Side-chain preferences of a minibinder against a VapC toxin

A proline set among leucines marked this site on the target, a type II toxin-antitoxin system VapC family toxin from Actinomycetes. The starting design, an 89-residue minibinder, laid its third helix across this proline and the neighboring helical surface. Every structure and outcome here was computed, and none was measured.

Target sequence: MTALLDTHVVLWLLTDDPALGPATRGWLPQQDRLLVSTASLWEIAIKSRLGRLDAPEGLPELVTRSGLAWLPVSADHVWRTREIDGLPHGDPFDRLLVAQALVENCVLVTADRVLLGAPLRPLPTLRNARD

Starting design: GEEEEEEEVEEFVEEAEEIARDFLEGRISYREFERRFRELMRRFRREARRAGPRIRRLYREKGIIIFAIHFRMERFAVRRRRARRRRAQ

Co-folded model of the target and the binder:
Amino acid sequence: MTALLDTHVVLWLLTDDPALGPATRGWLPQQDRLLVSTASLWEIAIKSRLGRLDAPEGLPELVTRSGLAWLPVSADHVWRTREIDGLPHGDPFDRLLVAQALVENCVLVTADRVLLGAPLRPLPTLRNARD
Amino acid sequence: GEEEEEEEVEEFVEEAEEIARDFLEGRISYREFERRFRELMRRFRREARRAGPRIRRLYREKGIIIFAIHFRMERFAVRRRRARRRRAQ
Repeated sequence: MTALLDTHVVLWLLTDDPALGPATRGWLPQQDRLLVSTASLWEIAIKSRLGRLDAPEGLPELVTRSGLAWLPVSADHVWRTREIDGLPHGDPFDRLLVAQALVENCVLVTADRVLLGAPLRPLPTLRNARD
Repeated sequence: GEEEEEEEVEEFVEEAEEIARDFLEGRISYREFERRFRELMRRFRREARRAGPRIRRLYREKGIIIFAIHFRMERFAVRRRRARRRRAQ
């Protein structure tokens, strides 16, 4: 399978944080590909500049050193965001991640209760990172 | 002083890289890699708790590198086991 990890999941994995549930922690090494969106890197950069997130030094390199791969944002990803219904509040980062998961046929790994509970149409394959 | 403590943190990273290299090059098994890594992490965490705030921040930063090394070796071990099973079939 190919998994797309949201921002918090990447950070939890890299810091061995127990917030990442044990079932998910055992499942991730088994996947053929582990992806992180460059949109998630952008979100981290924004929050770090605002003092709202303490990002590790050299994060782009840490991602690849850990065996994760970057998923660039494509025009197809962006345009697909128009077709997603059921996402409350319209967070553009969440909407883009859902679009990427649908286009790339990935399991979206997230702990975001809004995403996990949303009546998304179309519905991506989701995994609750806390499991 | 703090300079000596900073060097000690870097030595943990170097040790993690050495253990990983031994595993990648086939000098130790995955079980031995896990054993050495657990011992490394036990010492790493102990020293991090004893450090002052500035050095503890450095432990946190370098710990991420060490965990990334571990995760990469874990995935390498999974892929190696799968390849061996395919050849045996």

Each round made one substitution in the binder and compared the result with the current lead, initially the starting design.

Round 1 tried F71Y, and predicted affinity fell sharply. The binder's Phe71, in the third helix, had rested against target Leu13, Arg25, Leu28, Pro29 and Leu34. The tyrosine variant could not be placed reliably, so its contacts were unknown, but a hydroxyl may have been hard to accommodate among those leucines.

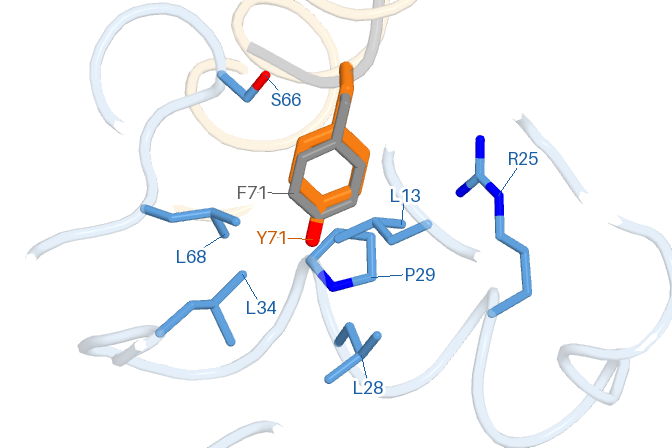
F71Y near target Leu13, Leu28, Pro29 and Leu34, with the old side chain gray, the new one orange and the target's residues blue. Only one of the repeated predictions is pictured each time, with dashes for its possible hydrogen bonds; a bond that most other predictions lack is treated as absent in the text.

With I64W in round 2, predicted binding was improved. Earlier in the same helix, Ile64 had touched target Leu14, Thr15, Pro56 and Leu62. Tryptophan kept the first three and reached Leu11 and Leu59 in place of Leu62, its broad ring probably covering more of this hydrophobic patch. The variant became the current lead.

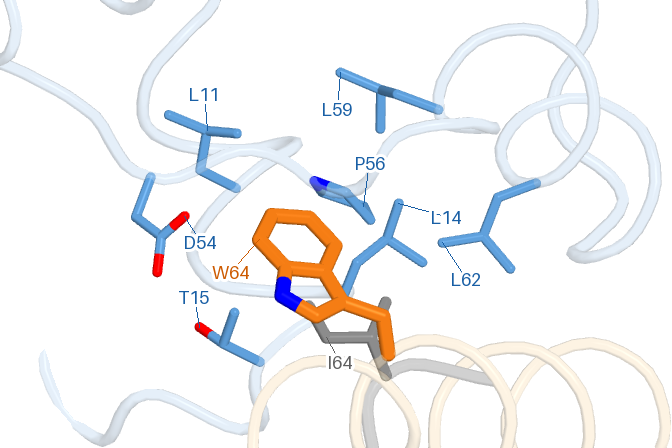
I64W among target Leu11, Leu14, Thr15, Pro56, Leu59 and Leu62.

E74V, in round 3, was computed to be unfavorable. The binder's Glu74 had formed a salt bridge with target Arg25 while leaning on Pro29. Valine retained only the proline contact, and binder Phe71 also lost touch with Arg25. The missing charge pair was the likely cost, and glutamate stayed.

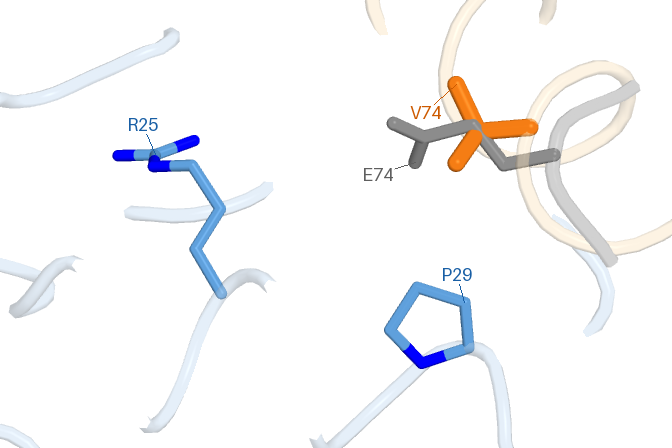
E74V beside target Arg25 and Pro29.

Round 4 introduced R81S and left predicted binding unchanged. Far along the third helix, Arg81 had only grazed target Gln30, and serine made no lasting contact. There was apparently little to lose, and the current lead stood.

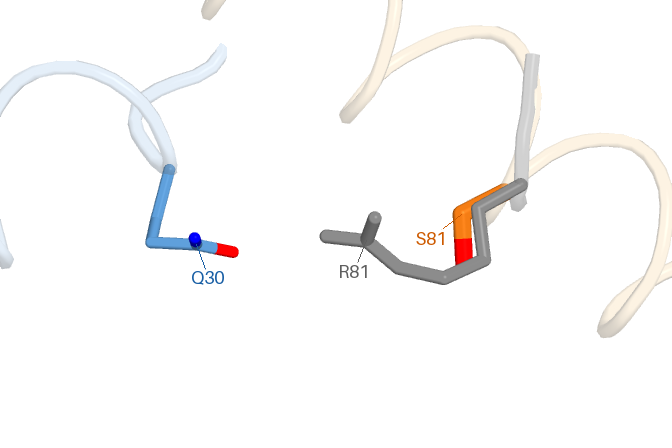
R81S near target Gln30.

Predicted affinity held level with F67Q in round 5. The binder's Phe67 had lain against target Leu14, Thr15 and Asp16. Glutamine gave up Thr15 but hydrogen-bonded to the backbone of Leu13, perhaps an even trade at this partly polar spot. It was not adopted.

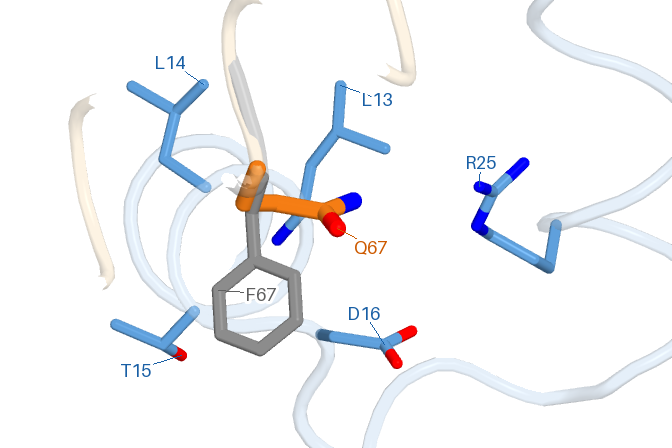
F67Q with target Leu13, Leu14, Thr15 and Asp16.

Round 6 applied F71Y to the Trp64 design, and predicted binding was greatly reduced. Compared with phenylalanine, tyrosine lost target Leu28 and Pro29 and met Ser66 and Leu68 instead. Binder Trp64 also lost target Leu59, and binder Phe67 lost Thr15. The hydroxyl seemed to displace the ring and disturb packing along the helix, and Phe71 was retained.

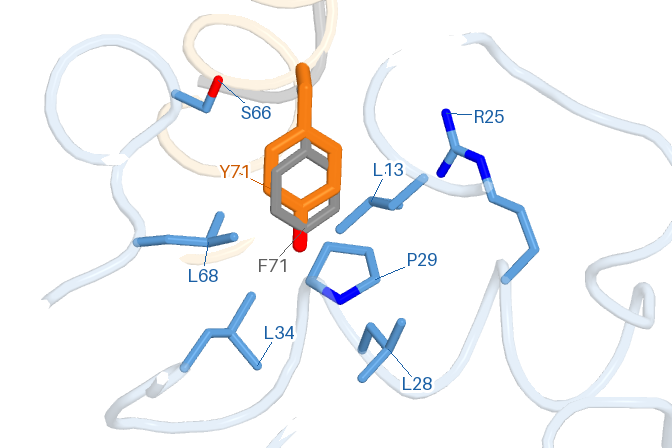
F71Y with target Leu13, Leu28, Pro29, Leu34, Ser66 and Leu68.

W64F, in round 7, was computed to be neutral. The smaller ring exchanged target Leu11 and Leu59 for Leu62, while binder Glu61 gained contacts with target Pro56 and Glu57. Phenylalanine touched the same residues as the original isoleucine, so ring shape may have mattered more than the list of neighbors. Tryptophan remained.

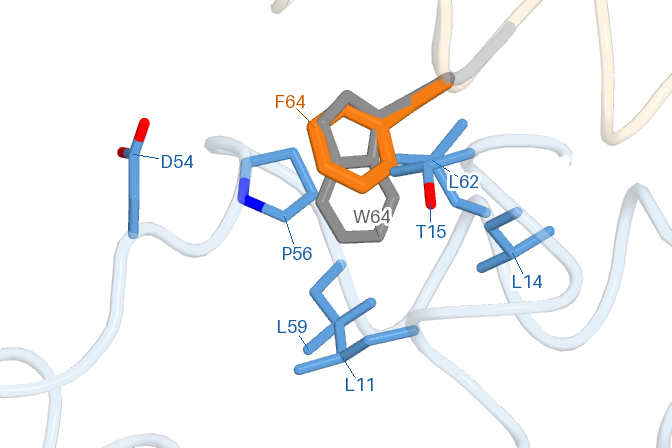
W64F against target Leu11, Leu14, Pro56, Leu59 and Leu62.

In round 8, W64Y left predicted affinity about where it was. Tyrosine likewise traded target Leu11 and Leu59 for Leu62, and binder Arg60 gained a salt bridge with target Asp54. This patch appeared to accept a hydroxyl on the ring, but the substitution was not kept.

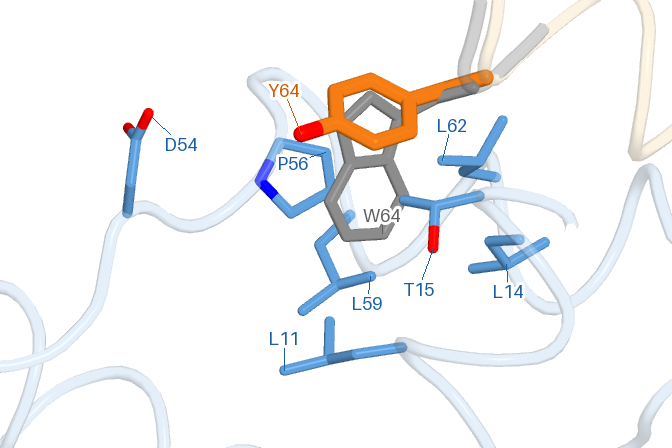
W64Y with target Leu14, Thr15, Asp54, Pro56 and Leu62.

R45K came in round 9, and predicted affinity rose. From the binder's second helix, Arg45 had formed a salt bridge with target Asp16. Lysine preserved it and also packed against the aspartate, possibly a closer fit for the shorter side chain. Elsewhere, binder Arg60 paired with target Asp54 and binder Arg72 engaged target Arg65, so the gain may not have been purely local. Lys45 joined Trp64 in the current lead.

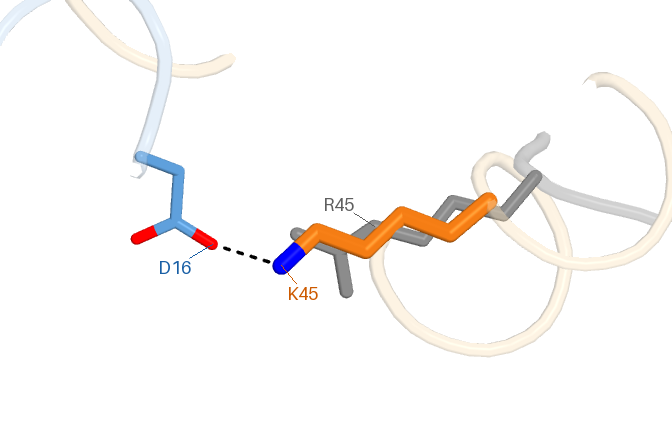
R45K facing target Asp16.

Round 10 reversed a charge with R72E, and predicted binding was unchanged. In the third helix, Arg72 had touched target Arg65 and Ser66 and hydrogen-bonded to the Arg65 backbone. Glutamate kept Ser66 and formed a salt bridge with Arg65, plausibly replacing one polar interaction with another. Arginine stayed.

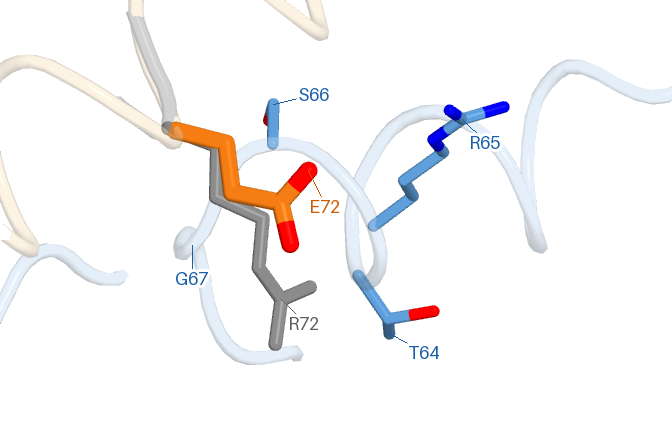
R72E beside target Arg65 and Ser66.

F71W, in round 11, was computed to be strongly unfavorable. Tryptophan kept phenylalanine's contacts with target Leu13, Leu28, Pro29 and Leu34 and added a hydrogen bond to the Ser66 backbone. However, binder Lys45 lost its salt bridge, and binder Phe67 and Ala68 lost target Leu14 and Ser66, respectively. The larger ring probably shifted the binder, and it was dropped.

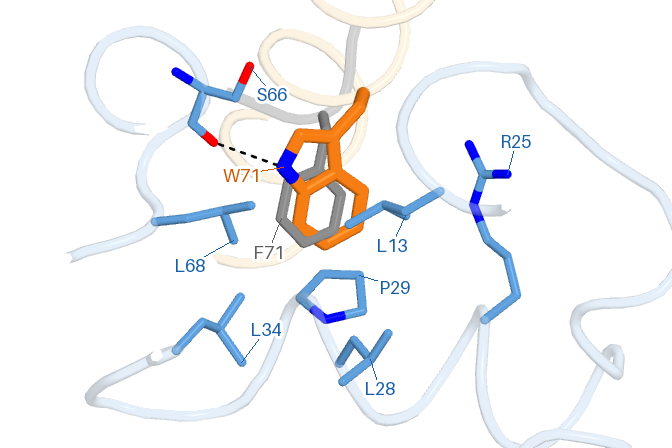
F71W among target Leu13, Leu28, Pro29, Leu34 and Ser66.

Round 12 brought V78H, with no real change in predicted affinity. The binder's Val78 had rested on target Pro29 and Gln30. Histidine left the proline and hydrogen-bonded to the Gln30 backbone, while binder Arg82 lost its own bond to that backbone. These changes may have canceled, and valine was kept.

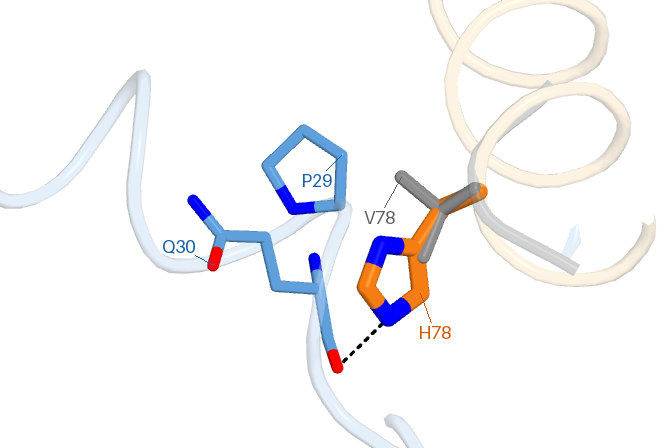
V78H next to target Pro29 and Gln30.

Predicted binding was reduced by R82Y in round 13. Near the binder's C-terminus, Arg82 had donated a hydrogen bond to the backbone of target Gln30, whereas tyrosine found no steady partner. A flexible, positive side chain presumably better suited this edge near the target's acidic Asp32, and arginine remained.

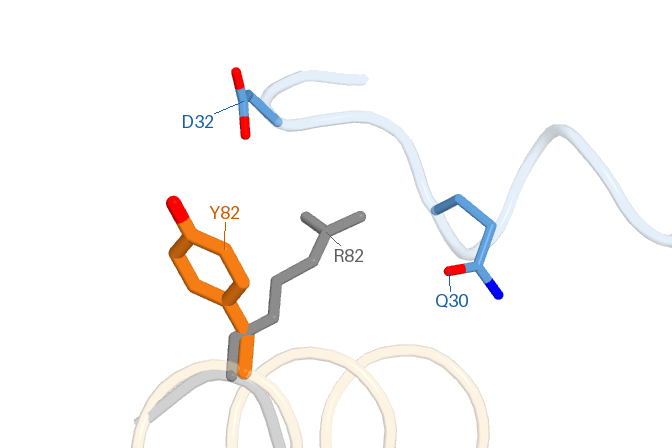
R82Y near target Gln30 and Asp32.

R75Y, in round 14, was computed to make little difference. The binder's Arg75 had hydrogen-bonded to the backbone of target Pro29, Gln31 and Asp32 and packed against Pro29 and Leu34. Tyrosine lost the bond to Pro29, kept the rest and added contact with Gly67. The positive charge seemed dispensable, though the current lead did not change.

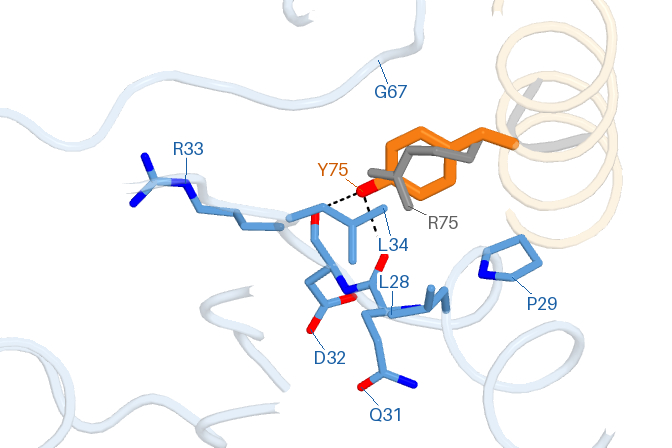
R75Y with target Pro29, Gln31, Asp32, Leu34 and Gly67.

In round 15, H70N left predicted binding unchanged. Histidine and asparagine both merely brushed target Arg25, suggesting that this third-helix position lay outside the working interface. Histidine stayed.

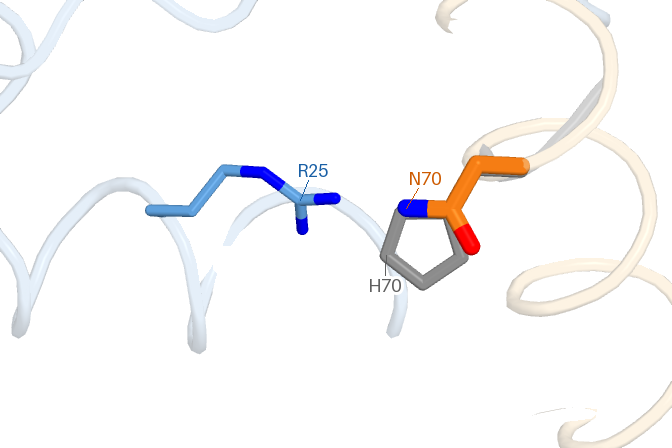
H70N near target Arg25.

W64L followed in round 16, and predicted affinity fell steeply. In the current lead, Trp64 touched target Leu11, Leu14, Thr15, Pro56, Leu59 and Leu62. Leucine reached only Thr15, Pro56 and Leu62, and the salt bridges from binder Lys45 and Arg60 disappeared. Hydrophobicity alone was apparently insufficient, since all three aromatic rings had served this patch better than isoleucine or leucine. Trp64 was retained.

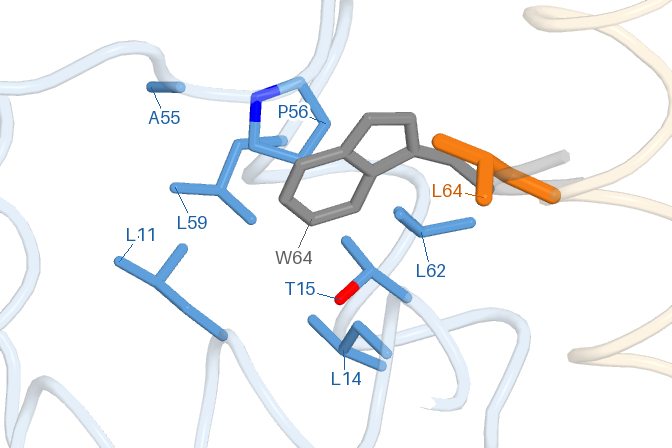
W64L against target Leu11, Leu14, Thr15, Pro56, Leu59 and Leu62.

Round 17 tried R75I, which was computed to be favorable. Isoleucine gave up all of arginine's backbone hydrogen bonds, kept target Pro29 and Leu34 and added Gly67. Tyrosine had touched those same residues without benefit, so the contacts alone did not explain the gain. A compact nonpolar side chain may have fitted there without the cost of stripping water from a polar group. Ile75 entered the current lead.

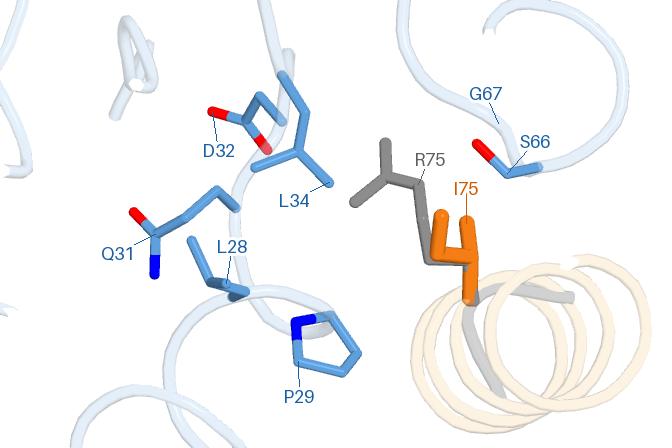
R75I with target Pro29, Gln31, Asp32, Leu34 and Gly67.

With R72I in round 18, predicted binding was greatly reduced. Arginine and isoleucine both touched only target Ser66, so the contacts offered no explanation. Since glutamate had been tolerated earlier, this position may have needed a polar or unbranched side chain. Arg72 stayed.

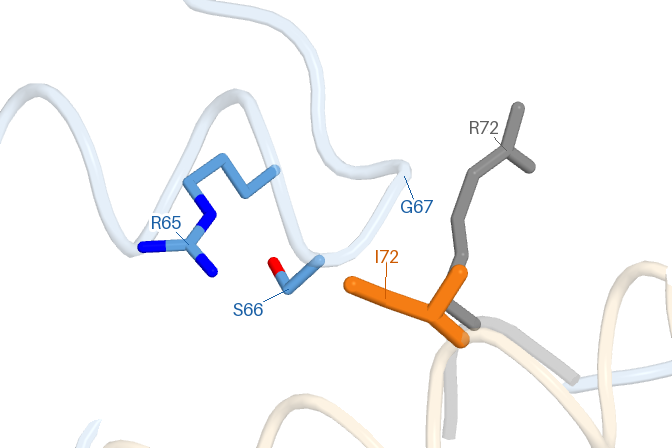
R72I beside target Arg65, Ser66 and Gly67.

F71V, in round 19, left predicted affinity essentially unchanged. Valine kept target Leu13 and gained Ser66 but lost Arg25, Leu28, Pro29 and Leu34, while binder Arg72 gained a backbone-to-backbone hydrogen bond with target Ser66. The pocket seemed to tolerate being underfilled far better than receiving a larger, more polar ring. Phenylalanine was kept.

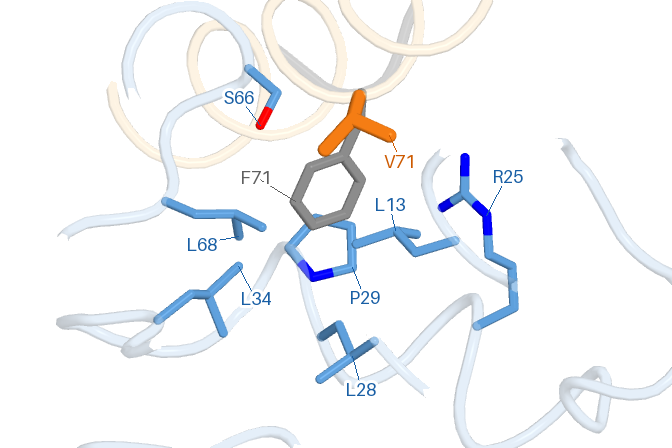
F71V among target Leu13, Leu28, Pro29, Leu34 and Ser66.

The best design carried R45K/I64W/R75I. Its predicted binding was greatly improved over the start, and its interface was modelled with confidence.

Final design: GEEEEEEEVEEFVEEAEEIARDFLEGRISYREFERRFRELMRRFKREARRAGPRIRRLYREKGWIIFAIHFRMEIFAVRRRRARRRRAQ

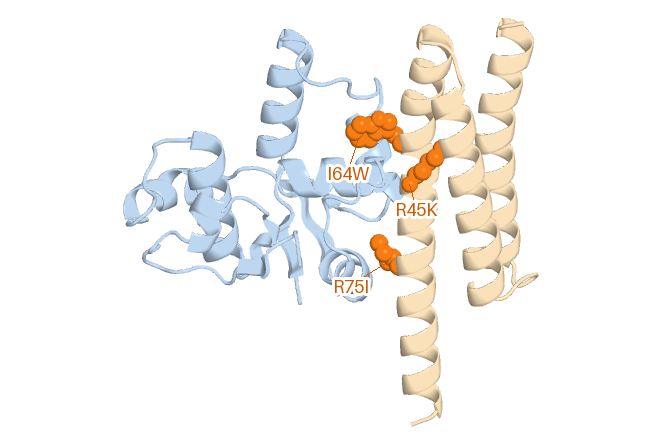
The final complex, with the target pale blue, the binder pale orange and the side chains that differ from the start as orange spheres.

The predictions favored a binder that covered two hydrophobic patches on the target. Binder position 64 wanted an aromatic ring over target Leu14, Thr15, Pro56 and the surrounding leucines, with tryptophan, phenylalanine and tyrosine about equal. Around target Pro29 and Leu34, phenylalanine or valine suited binder position 71, and isoleucine did best at 75.

At the rim, the predictions favored binder Lys45 facing target Asp16, Glu74 facing target Arg25, and Arg82 near target Gln30 and Asp32. Binder position 72 accepted either charge, and positions 67, 70, 78 and 81 each tolerated the one polar replacement tried. The choices to avoid, by prediction, were above all tyrosine or tryptophan at 71, leucine at 64 and isoleucine at 72, followed by valine at 74 and tyrosine at 82.